# Side-chain substitutions in a minibinder against a predicted nucleotidyltransferase

The surface this binder covers on its target, a predicted nucleotidyltransferase, combines helices bearing aromatic and aliphatic side chains, a strand with accessible backbone, and neighboring loops. Several glutamates lie among the hydrophobic patches. The 68-residue binder lays two helices across this site. All structures and binding effects described here are computed, and none has been measured.

Target sequence: MSRIEQLNRELTRIVEVLIKEYQPEKIILFGSLATNQINEWSDIDLIVIKDTDKSFYERLEEVVKLAKPTIGTNIIVYIPKEIEEIKESMFYVEEILKKGKVIYERSKTMA

Starting binder sequence: SEHEPLTPEEREEIRAELARLRVIVEGLEAAISAVKASEDPDPELERGLVYATNGVVKRINRGLIRLQ

Predicted complex (target, then binder):
């Protein structure tokens, strides 16, 4: 199985687990998988938005424990308030969010 | 698939690194909050702190995955 196929299969598995067991508001794919610049060293890069009272570090622990990644995976978890603040104050995050792909959003109307 | 199991020493080293990275990332989050709350927020400093946070998060993810 090619590296690209391995990454996409693992991505699908992780996202399904997080939707089912974490119930986030939104999941954004970014980095090389989102821009189709994939090589042998490419990781899965995810931003997860979840309304939670957990600390920044505790959110990371929780999502890794649920997802149990088998390939290099980088997950960062923001709460909705943090995203709103980031949009106003941090152009770096806007460029990541602007170039990323929203791959899940809760309560979206489906065809 | 399973990789070779970590030794107790390797697991302890990863836990120690995660403890240090936790302190670092919590410090970076506190610094970002302080910059945002300051009378004259510096957007370049904030961007640098967010960039540093993302680098630390990558190391945390790697350590957590290895301990699974």
């Amino acid at each position: 199985m090619s590296r690209i196929e391995q990454l996409n299969r693992e991505l699908t598995r992780i996202v399904e687990v997080l939707i089912k067991e974490y119930q986030p508001e939104k999941i954004i794919l970014f980095g090389s998988l989102a821009t189709n610049q994939i090589n042998e060293w490419s990781d899965i890069d995810l931003i997860v938005i979840k309304d939670t009272d957990k600390s920044f570090y505790e959110r990371l622990e929780e999502v890794v424990k649920l997802a149990k990644p088998t390939i290099g995976t980088n997950i960062i978890v923001y709460i909705p308030k943090e995203i709103e603040e980031i949009k106003e104050s941090m152009f770096y995050v806007e460029e990541i969010l602007k170039k990323g792909k929203v791959i899940y959003e809760r309560s979206k109307t489906m065809a | 698939s399973e990789h070779e199991p970590l030794t107790p020493e390797e697991r302890e080293e990863i836990r120690a690194e995660l403890a240090r990275l936790r302190v670092i990332v919590e410090g970076l989050e506190a610094a970002i909050s302080a910059v945002k709350a300051s009378e004259d927020p510096d957007p370049e400093l904030e961007r640098g702190l967010v960039y540093a946070t993302n680098g630390v998060v990558k190391r945390i993810n790697r350590g957590l995955i290895r301990l699974q």

Each candidate is made from the running best, initially the starting design, and compared with it. Substitutions are always in the binder.

## Ile65Leu

Ile65, near the end of the binder's second helix, rests against target Pro69 and Thr73. Exchanging it for leucine is predicted to be very harmful. Leu65 still reaches Pro69 but loses Thr73. The two side chains are isomers, so shape probably matters here beyond hydrophobicity.

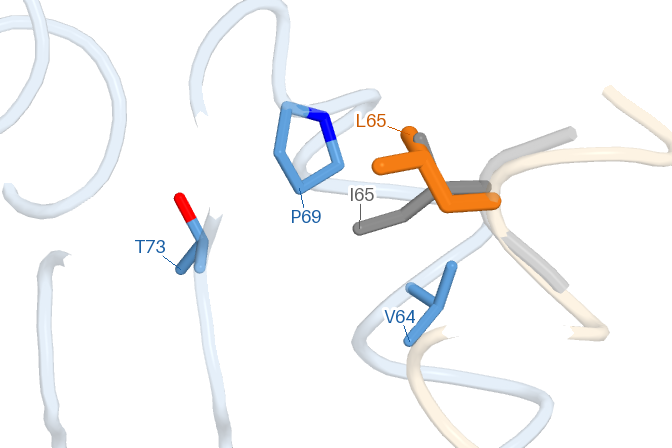
Ile65Leu beside target Val64, Pro69 and Thr73, with the old side chain in gray, the new one in orange and target residues in blue. Only one of the repeated predictions is pictured each time, with dashes for its possible hydrogen bonds; the text follows the consensus of the predictions, so the two can differ.

## Lys58Leu

Leucine replaces Lys58, a second-helix residue lying against target Asn74. The candidate is a poorer predicted binder. The contact survives, which suggests that this polar spot on the strand suits a flexible, amine-tipped side chain better than a branched hydrocarbon.

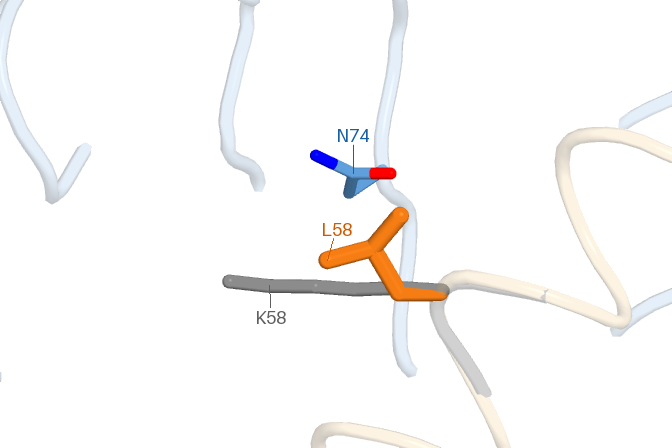
Lys58Leu next to target Asn74.

## Arg22Leu

In the first helix, Arg22 leans on target Tyr57 and forms a salt bridge with target Glu58. Leucine here makes a much poorer predicted binder, with no reliable placement on the target. It probably lacks the reach, and certainly the charge, to take over arginine's role.

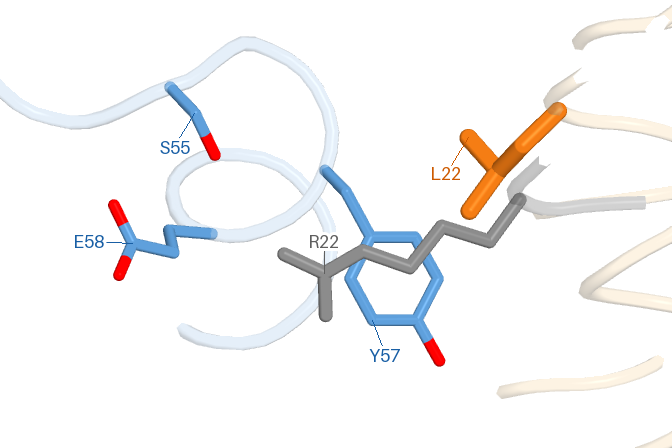
Arg22Leu with target Ser55, Tyr57 and Glu58.

## Glu29Ile + Glu46Asp + Leu64Tyr + Gln68Leu

Binder Glu29 touches target Phe56 close to the like-charged Glu82, and binder Glu46 meets target Met90. Leu64 sits against target Leu60, Glu61 and Val64, while the terminal Gln68 grazes target Val64, Lys65 and Lys68.

Together, the substitutions are predicted to be very harmful. Ile29 keeps Phe56, Asp46 hydrogen-bonds to target Ser89, and Leu68 rests on Lys68. Tyr64 hydrogen-bonds to target Tyr57 but gives up Leu60, and binder Thr53 loses Phe56. Disturbed hydrophobic packing may outweigh the new polar contacts.

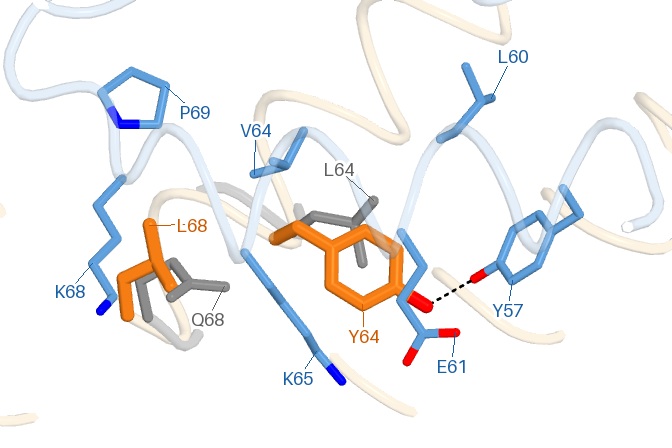
Leu64Tyr + Gln68Leu among target residues including Tyr57, Leu60, Val64 and Lys68.

## Leu64Tyr

This candidate changes only Leu64, the neighbor of target Leu60, Glu61 and Val64. Tyrosine alone is enough to give a far poorer predicted binder. It hydrogen-bonds to target Tyr57 and Glu61 but leaves Leu60, and binder Asn61 loses both its contact with target Asn74 and its hydrogen bond to the backbone of target Ile75. The larger ring plausibly shifts the helix away from the strand.

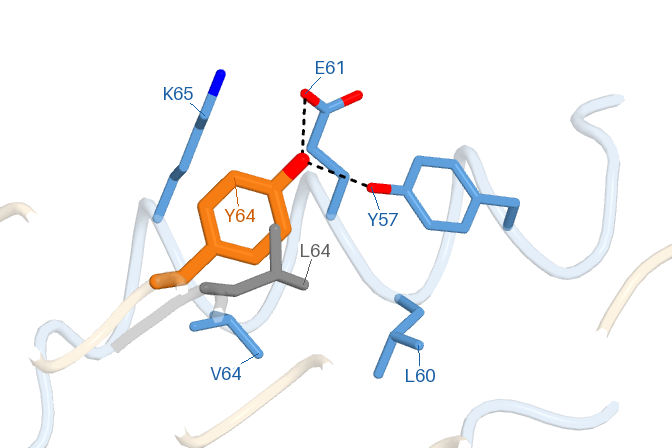
Leu64Tyr with target Tyr57, Leu60, Glu61, Val64 and Lys65.

## Leu18Val + Asn54Tyr + Asn61Arg + Gln68Ile

Leu18 only brushes target Tyr57, as Asn54 does target Ile76 and Tyr78, and Gln68 is similarly peripheral. Asn61 is more engaged, lying against target Asn74 and Ile75 and bonding to the latter's backbone.

The set is predicted to be severely harmful, and no dependable complex emerges. A long arginine may not fit where asparagine meets the strand, though the other changes could contribute.

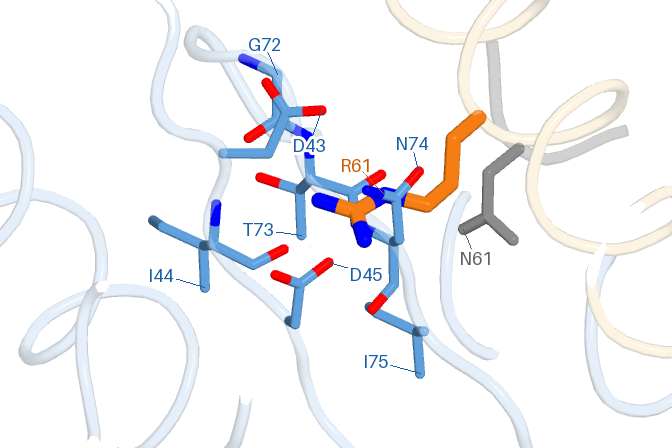
Asn61Arg laid onto the earlier design's pose, near target residues including Asp43, Asp45, Asn74 and Ile75.

## Glu46Leu

Glu46, early in the second helix, contacts target Met90. Leucine in its place is predicted to be helpful, and this candidate becomes the running best.

Leu46 settles against target Ser89. Nearby, binder Val50 gains target Ile86 and binder Tyr51 gains target Phe91. Removing a negative charge near the target's glutamates may let this end of the helix sit closer to the hydrophobic patch.

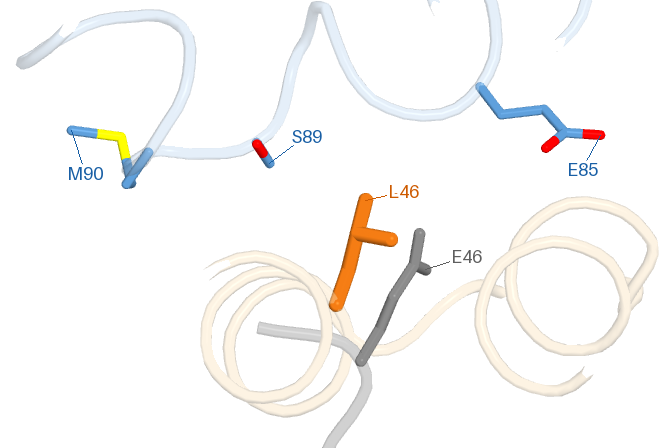
Glu46Leu with target Glu85, Ser89 and Met90.

## Glu2Leu + Arg22Lys + Ser33Ala + Lys36Ser

Glu2, in the binder's opening loop, has no lasting partner. Along the first helix, Arg22 now just rests on target Tyr57, Ser33 hydrogen-bonds to target Glu85, and Lys36 lies against that same glutamate.

The result is a better predicted binder, so all four substitutions carry forward. Leu2 stays free, Lys22 keeps Tyr57, Ser36 keeps Glu85, and Ala33 merely skims it. These contacts do not explain the gain. Alanine's preference for helices might help, but no substitution can be credited individually.

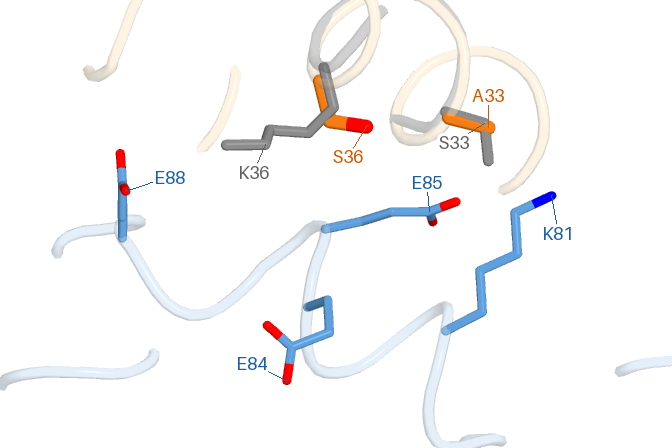
Lys36Ser + Ser33Ala with target Lys81, Glu84, Glu85 and Glu88.

## Ile65Val

In the running best, Ile65 touches target Pro69 alone. Shortening it to valine is predicted to be harmless but brings no clear benefit, so isoleucine stays. Val65 holds the same contact. Unlike leucine, valine shares isoleucine's branching at the beta carbon, which may be the shape this spot prefers.

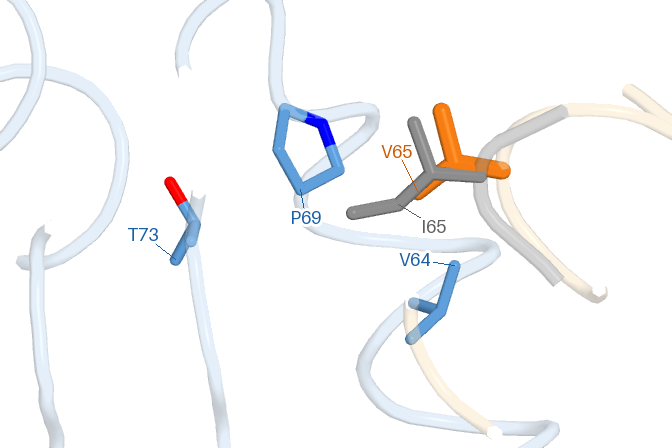
Ile65Val with target Val64, Pro69 and Thr73.

## Leu2Val + Lys22Leu + Asn54Asp + Asn61Met

Leu2 is off the interface, Lys22 lies on target Tyr57, and Asn54 now meets target Phe91. Asn61 retains its hydrogen bond to the target strand.

Predicted binding is far poorer with these substitutions, and the binder's position becomes uncertain. Leucine at position 22 is a likely contributor, given its earlier effect alone. Methionine also cannot reproduce the hydrogen bonding of an asparagine amide.

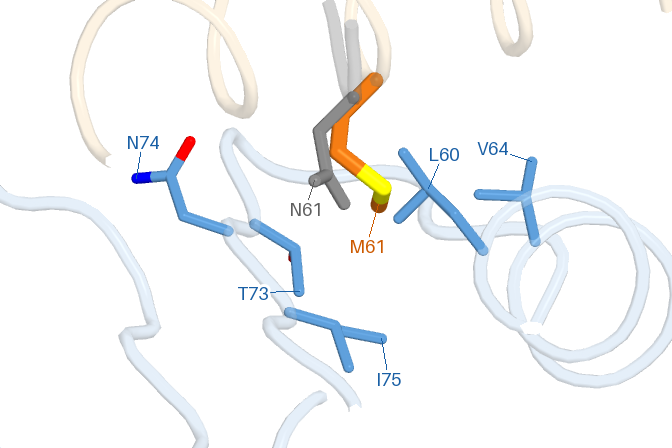
Asn61Met with target Leu60, Val64, Thr73, Asn74 and Ile75.

## Ser1Asn + Leu18Ile + Leu46Glu + Ile65Val

Ser1 makes no consistent contact and Leu18 hardly reaches target Tyr57, while Leu46 and Ile65 rest on target Ser89 and Pro69, respectively. This candidate is a much poorer predicted binder, without a well-defined docking arrangement. Since Ile65Val is neutral alone, suspicion falls on undoing Glu46Leu, although the combination cannot prove it.

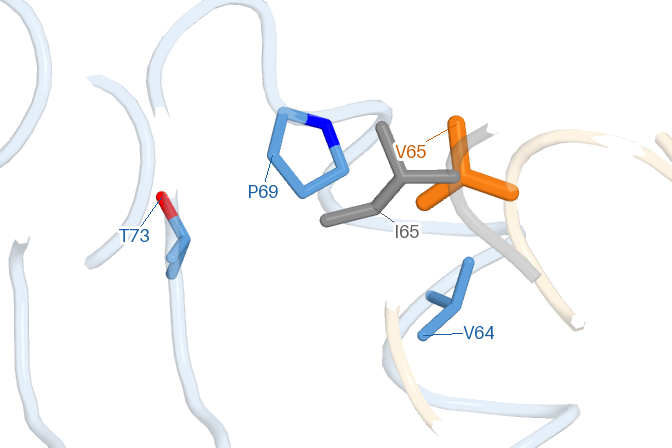
The Ile65Val substitution of this set, near target Val64, Pro69 and Thr73.

## Leu18Ser + Glu26Arg + Arg47Gln + Asn54Thr

On the first helix, Leu18 and Glu26 lightly touch target Tyr57. On the second, Arg47 lies across target Met90 and Phe91, and Asn54 also meets Phe91.

The group is predicted to be harmful. Even so, Gln47 hydrogen-bonds to the backbone of Met90 and Phe91, and Thr54 adds target Ile76. Ser18 remains marginal and Arg26 finds no regular partner. The contacts offer little explanation, though serine in place of leucine might weaken the binder's own fold.

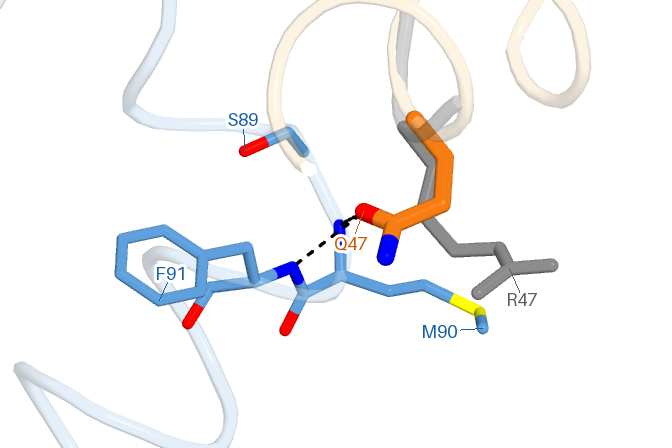
Arg47Gln with target Ser89, Met90 and Phe91.

## Arg47Val + Thr53Pro + Lys58Gln + Asn61Tyr

These substitutions run along the second helix, where Arg47 contacts target Met90 and Phe91, Thr53 contacts target Phe56, and Lys58 and Asn61 meet the target strand at Asn74.

A far poorer predicted binder results, with no trustworthy bound structure. Proline tends to break a helix and tyrosine may crowd the strand, but their effects cannot be separated from the rest.

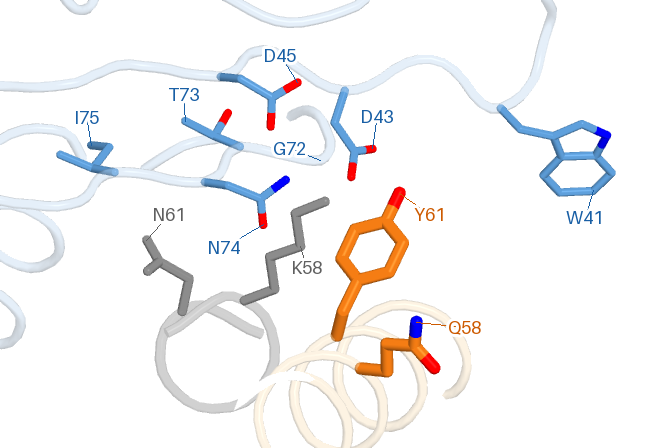
Asn61Tyr + Lys58Gln superimposed on the earlier design's pose, with target residues including Trp41, Thr73, Asn74 and Ile75.

## Leu46Arg + Lys58Glu + Leu64Val + Gln68Lys

Leu46 touches target Ser89, Lys58 touches target Asn74, and Leu64 spans target Leu60, Glu61 and Val64. Gln68 skims target Val64 and Lys68. Changing them together is predicted to be strongly harmful.

Arg46 only grazes target Glu85 and Glu88, Glu58 keeps Asn74, and the binder's new Lys68 has no stable contact. The valine at binder position 64 reaches only target Val64. Lost packing at both ends of the helix probably outweighs a new hydrogen bond from binder Glu26 to target Ser55.

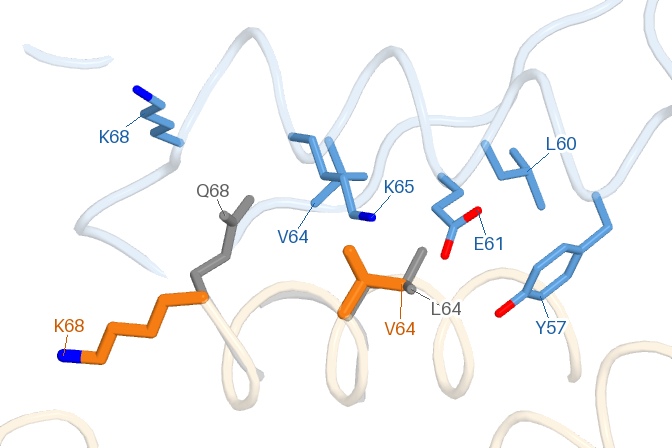
Leu64Val + Gln68Lys with target residues including Leu60, Glu61, Val64 and Lys68.

## Val50Leu

Val50, in the second helix, sits against target Ile86 and Phe91. Leucine leaves predicted binding about the same, and the running best is unchanged. Leu50 keeps Ile86 but not Phe91, so the patch seems to tolerate a larger aliphatic group without rewarding it.

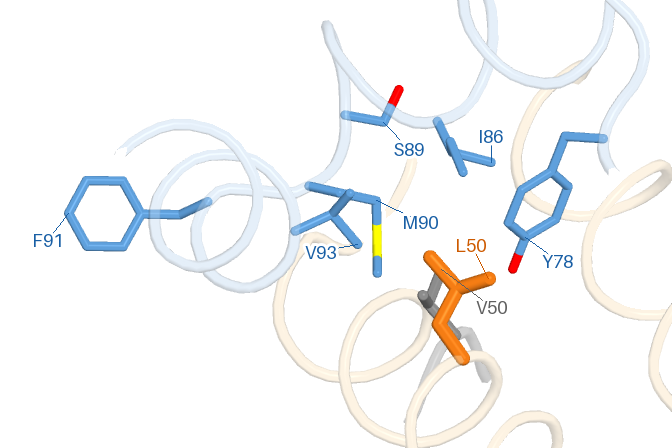
Val50Leu amid target residues including Tyr78, Ile86, Met90 and Phe91.

## Arg47Asp

This substitution reverses the charge of Arg47, which lies over target Met90 and Phe91. It gives a better predicted binder and joins the running best.

Asp47 still touches Met90 and now hydrogen-bonds to its backbone. A short carboxylate is well suited to accepting a bond from a loop's backbone NH, which may explain the gain. Glutamine also bonds to this loop in a poorer candidate, but other substitutions there obscure its effect.

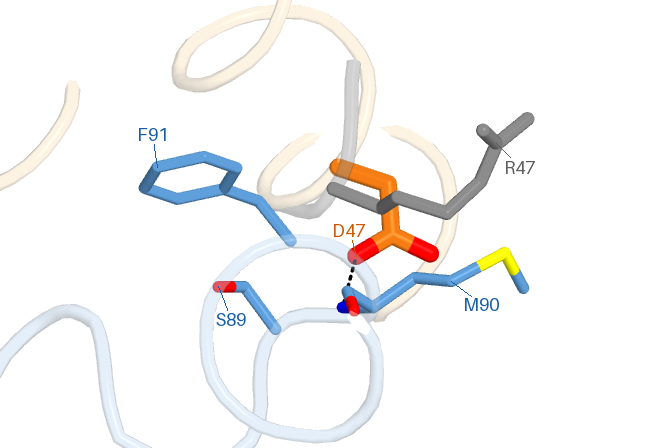
Arg47Asp with target Ser89, Met90 and Phe91.

## Leu18Phe + Glu29Trp + Ala33Asp + Asn61Trp

Leu18 and Ala33 make glancing contact with target Tyr57 and Glu85, respectively. Glu29 rests on target Phe56 near target Glu82 and Glu85, and Asn61 bonds to the target strand.

The combination is predicted to be highly harmful, leaving no credible binding geometry. Tryptophan may be too bulky at position 61, and Asp33 would add negative charge beside Glu85, but neither effect is isolated.

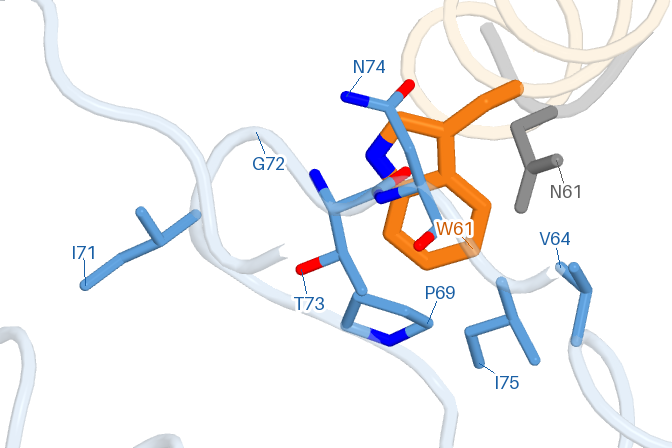
Asn61Trp placed on the earlier design's pose, near target residues including Val64, Pro69, Thr73 and Ile75.

## Asn61His

Here the only change is to Asn61, which touches target Asn74 and hydrogen-bonds to the backbone of target Ile75. Histidine makes a much poorer predicted binder.

His61 nevertheless keeps those interactions, adds a bond to the backbone of target Thr73, and reaches target Leu60 and Val64. Gains elsewhere include a salt bridge from binder Glu29 to target Arg59, while binder Leu64 loses Leu60. The contacts do not readily explain so large a drop. Perhaps the ring displaces Leu64, in which case fit matters more than added interactions.

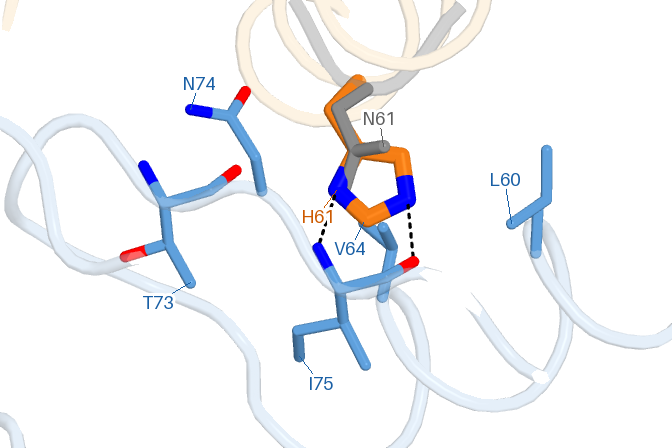
Asn61His with target Leu60, Val64, Thr73, Asn74 and Ile75.

## The overall best design

The best design carries Glu2Leu + Arg22Lys + Ser33Ala + Lys36Ser + Glu46Leu + Arg47Asp. It is a far better predicted binder than the start, and its interface is modelled with confidence.

Final binder sequence: SLHEPLTPEEREEIRAELARLKVIVEGLEAAIAAVSASEDPDPELLDGLVYATNGVVKRINRGLIRLQ

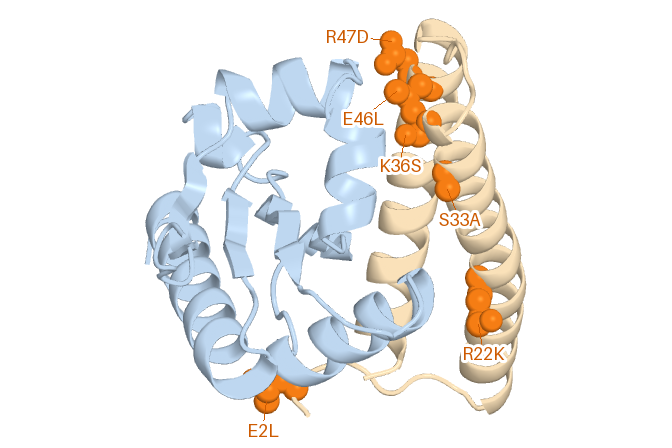
The whole final complex, with the target in pale blue, the binder in pale orange and side chains that differ from the start as orange spheres.

## What this target wants from a binder

The predictions favor an aliphatic face, made of binder Val25, Val57, Ile60 and Leu64, over target Phe56, Tyr57, Leu60 and Val64. Only position 64 is varied among these, and it strongly prefers leucine to tyrosine. At the target strand, the favored binder residues are a compact Asn61, bonded to the Ile75 backbone, and Lys58 beside Asn74. Binder position 65 does best with beta-branched isoleucine or valine against target Pro69.

Around the target's Ser89 to Phe91 stretch, the models favor leucine at binder position 46, aspartate at 47 to engage the backbone, and valine or leucine at 50. Binder position 22 suits a long, positive side chain against target Tyr57.

The predictions argue against leucine at binder positions 22, 58 and 65, a return to glutamate at 46, and larger residues at 61 or 64. At those last two positions, even added hydrogen bonds come with much poorer predicted binding, so the favored choice is to preserve the close fit of asparagine and leucine.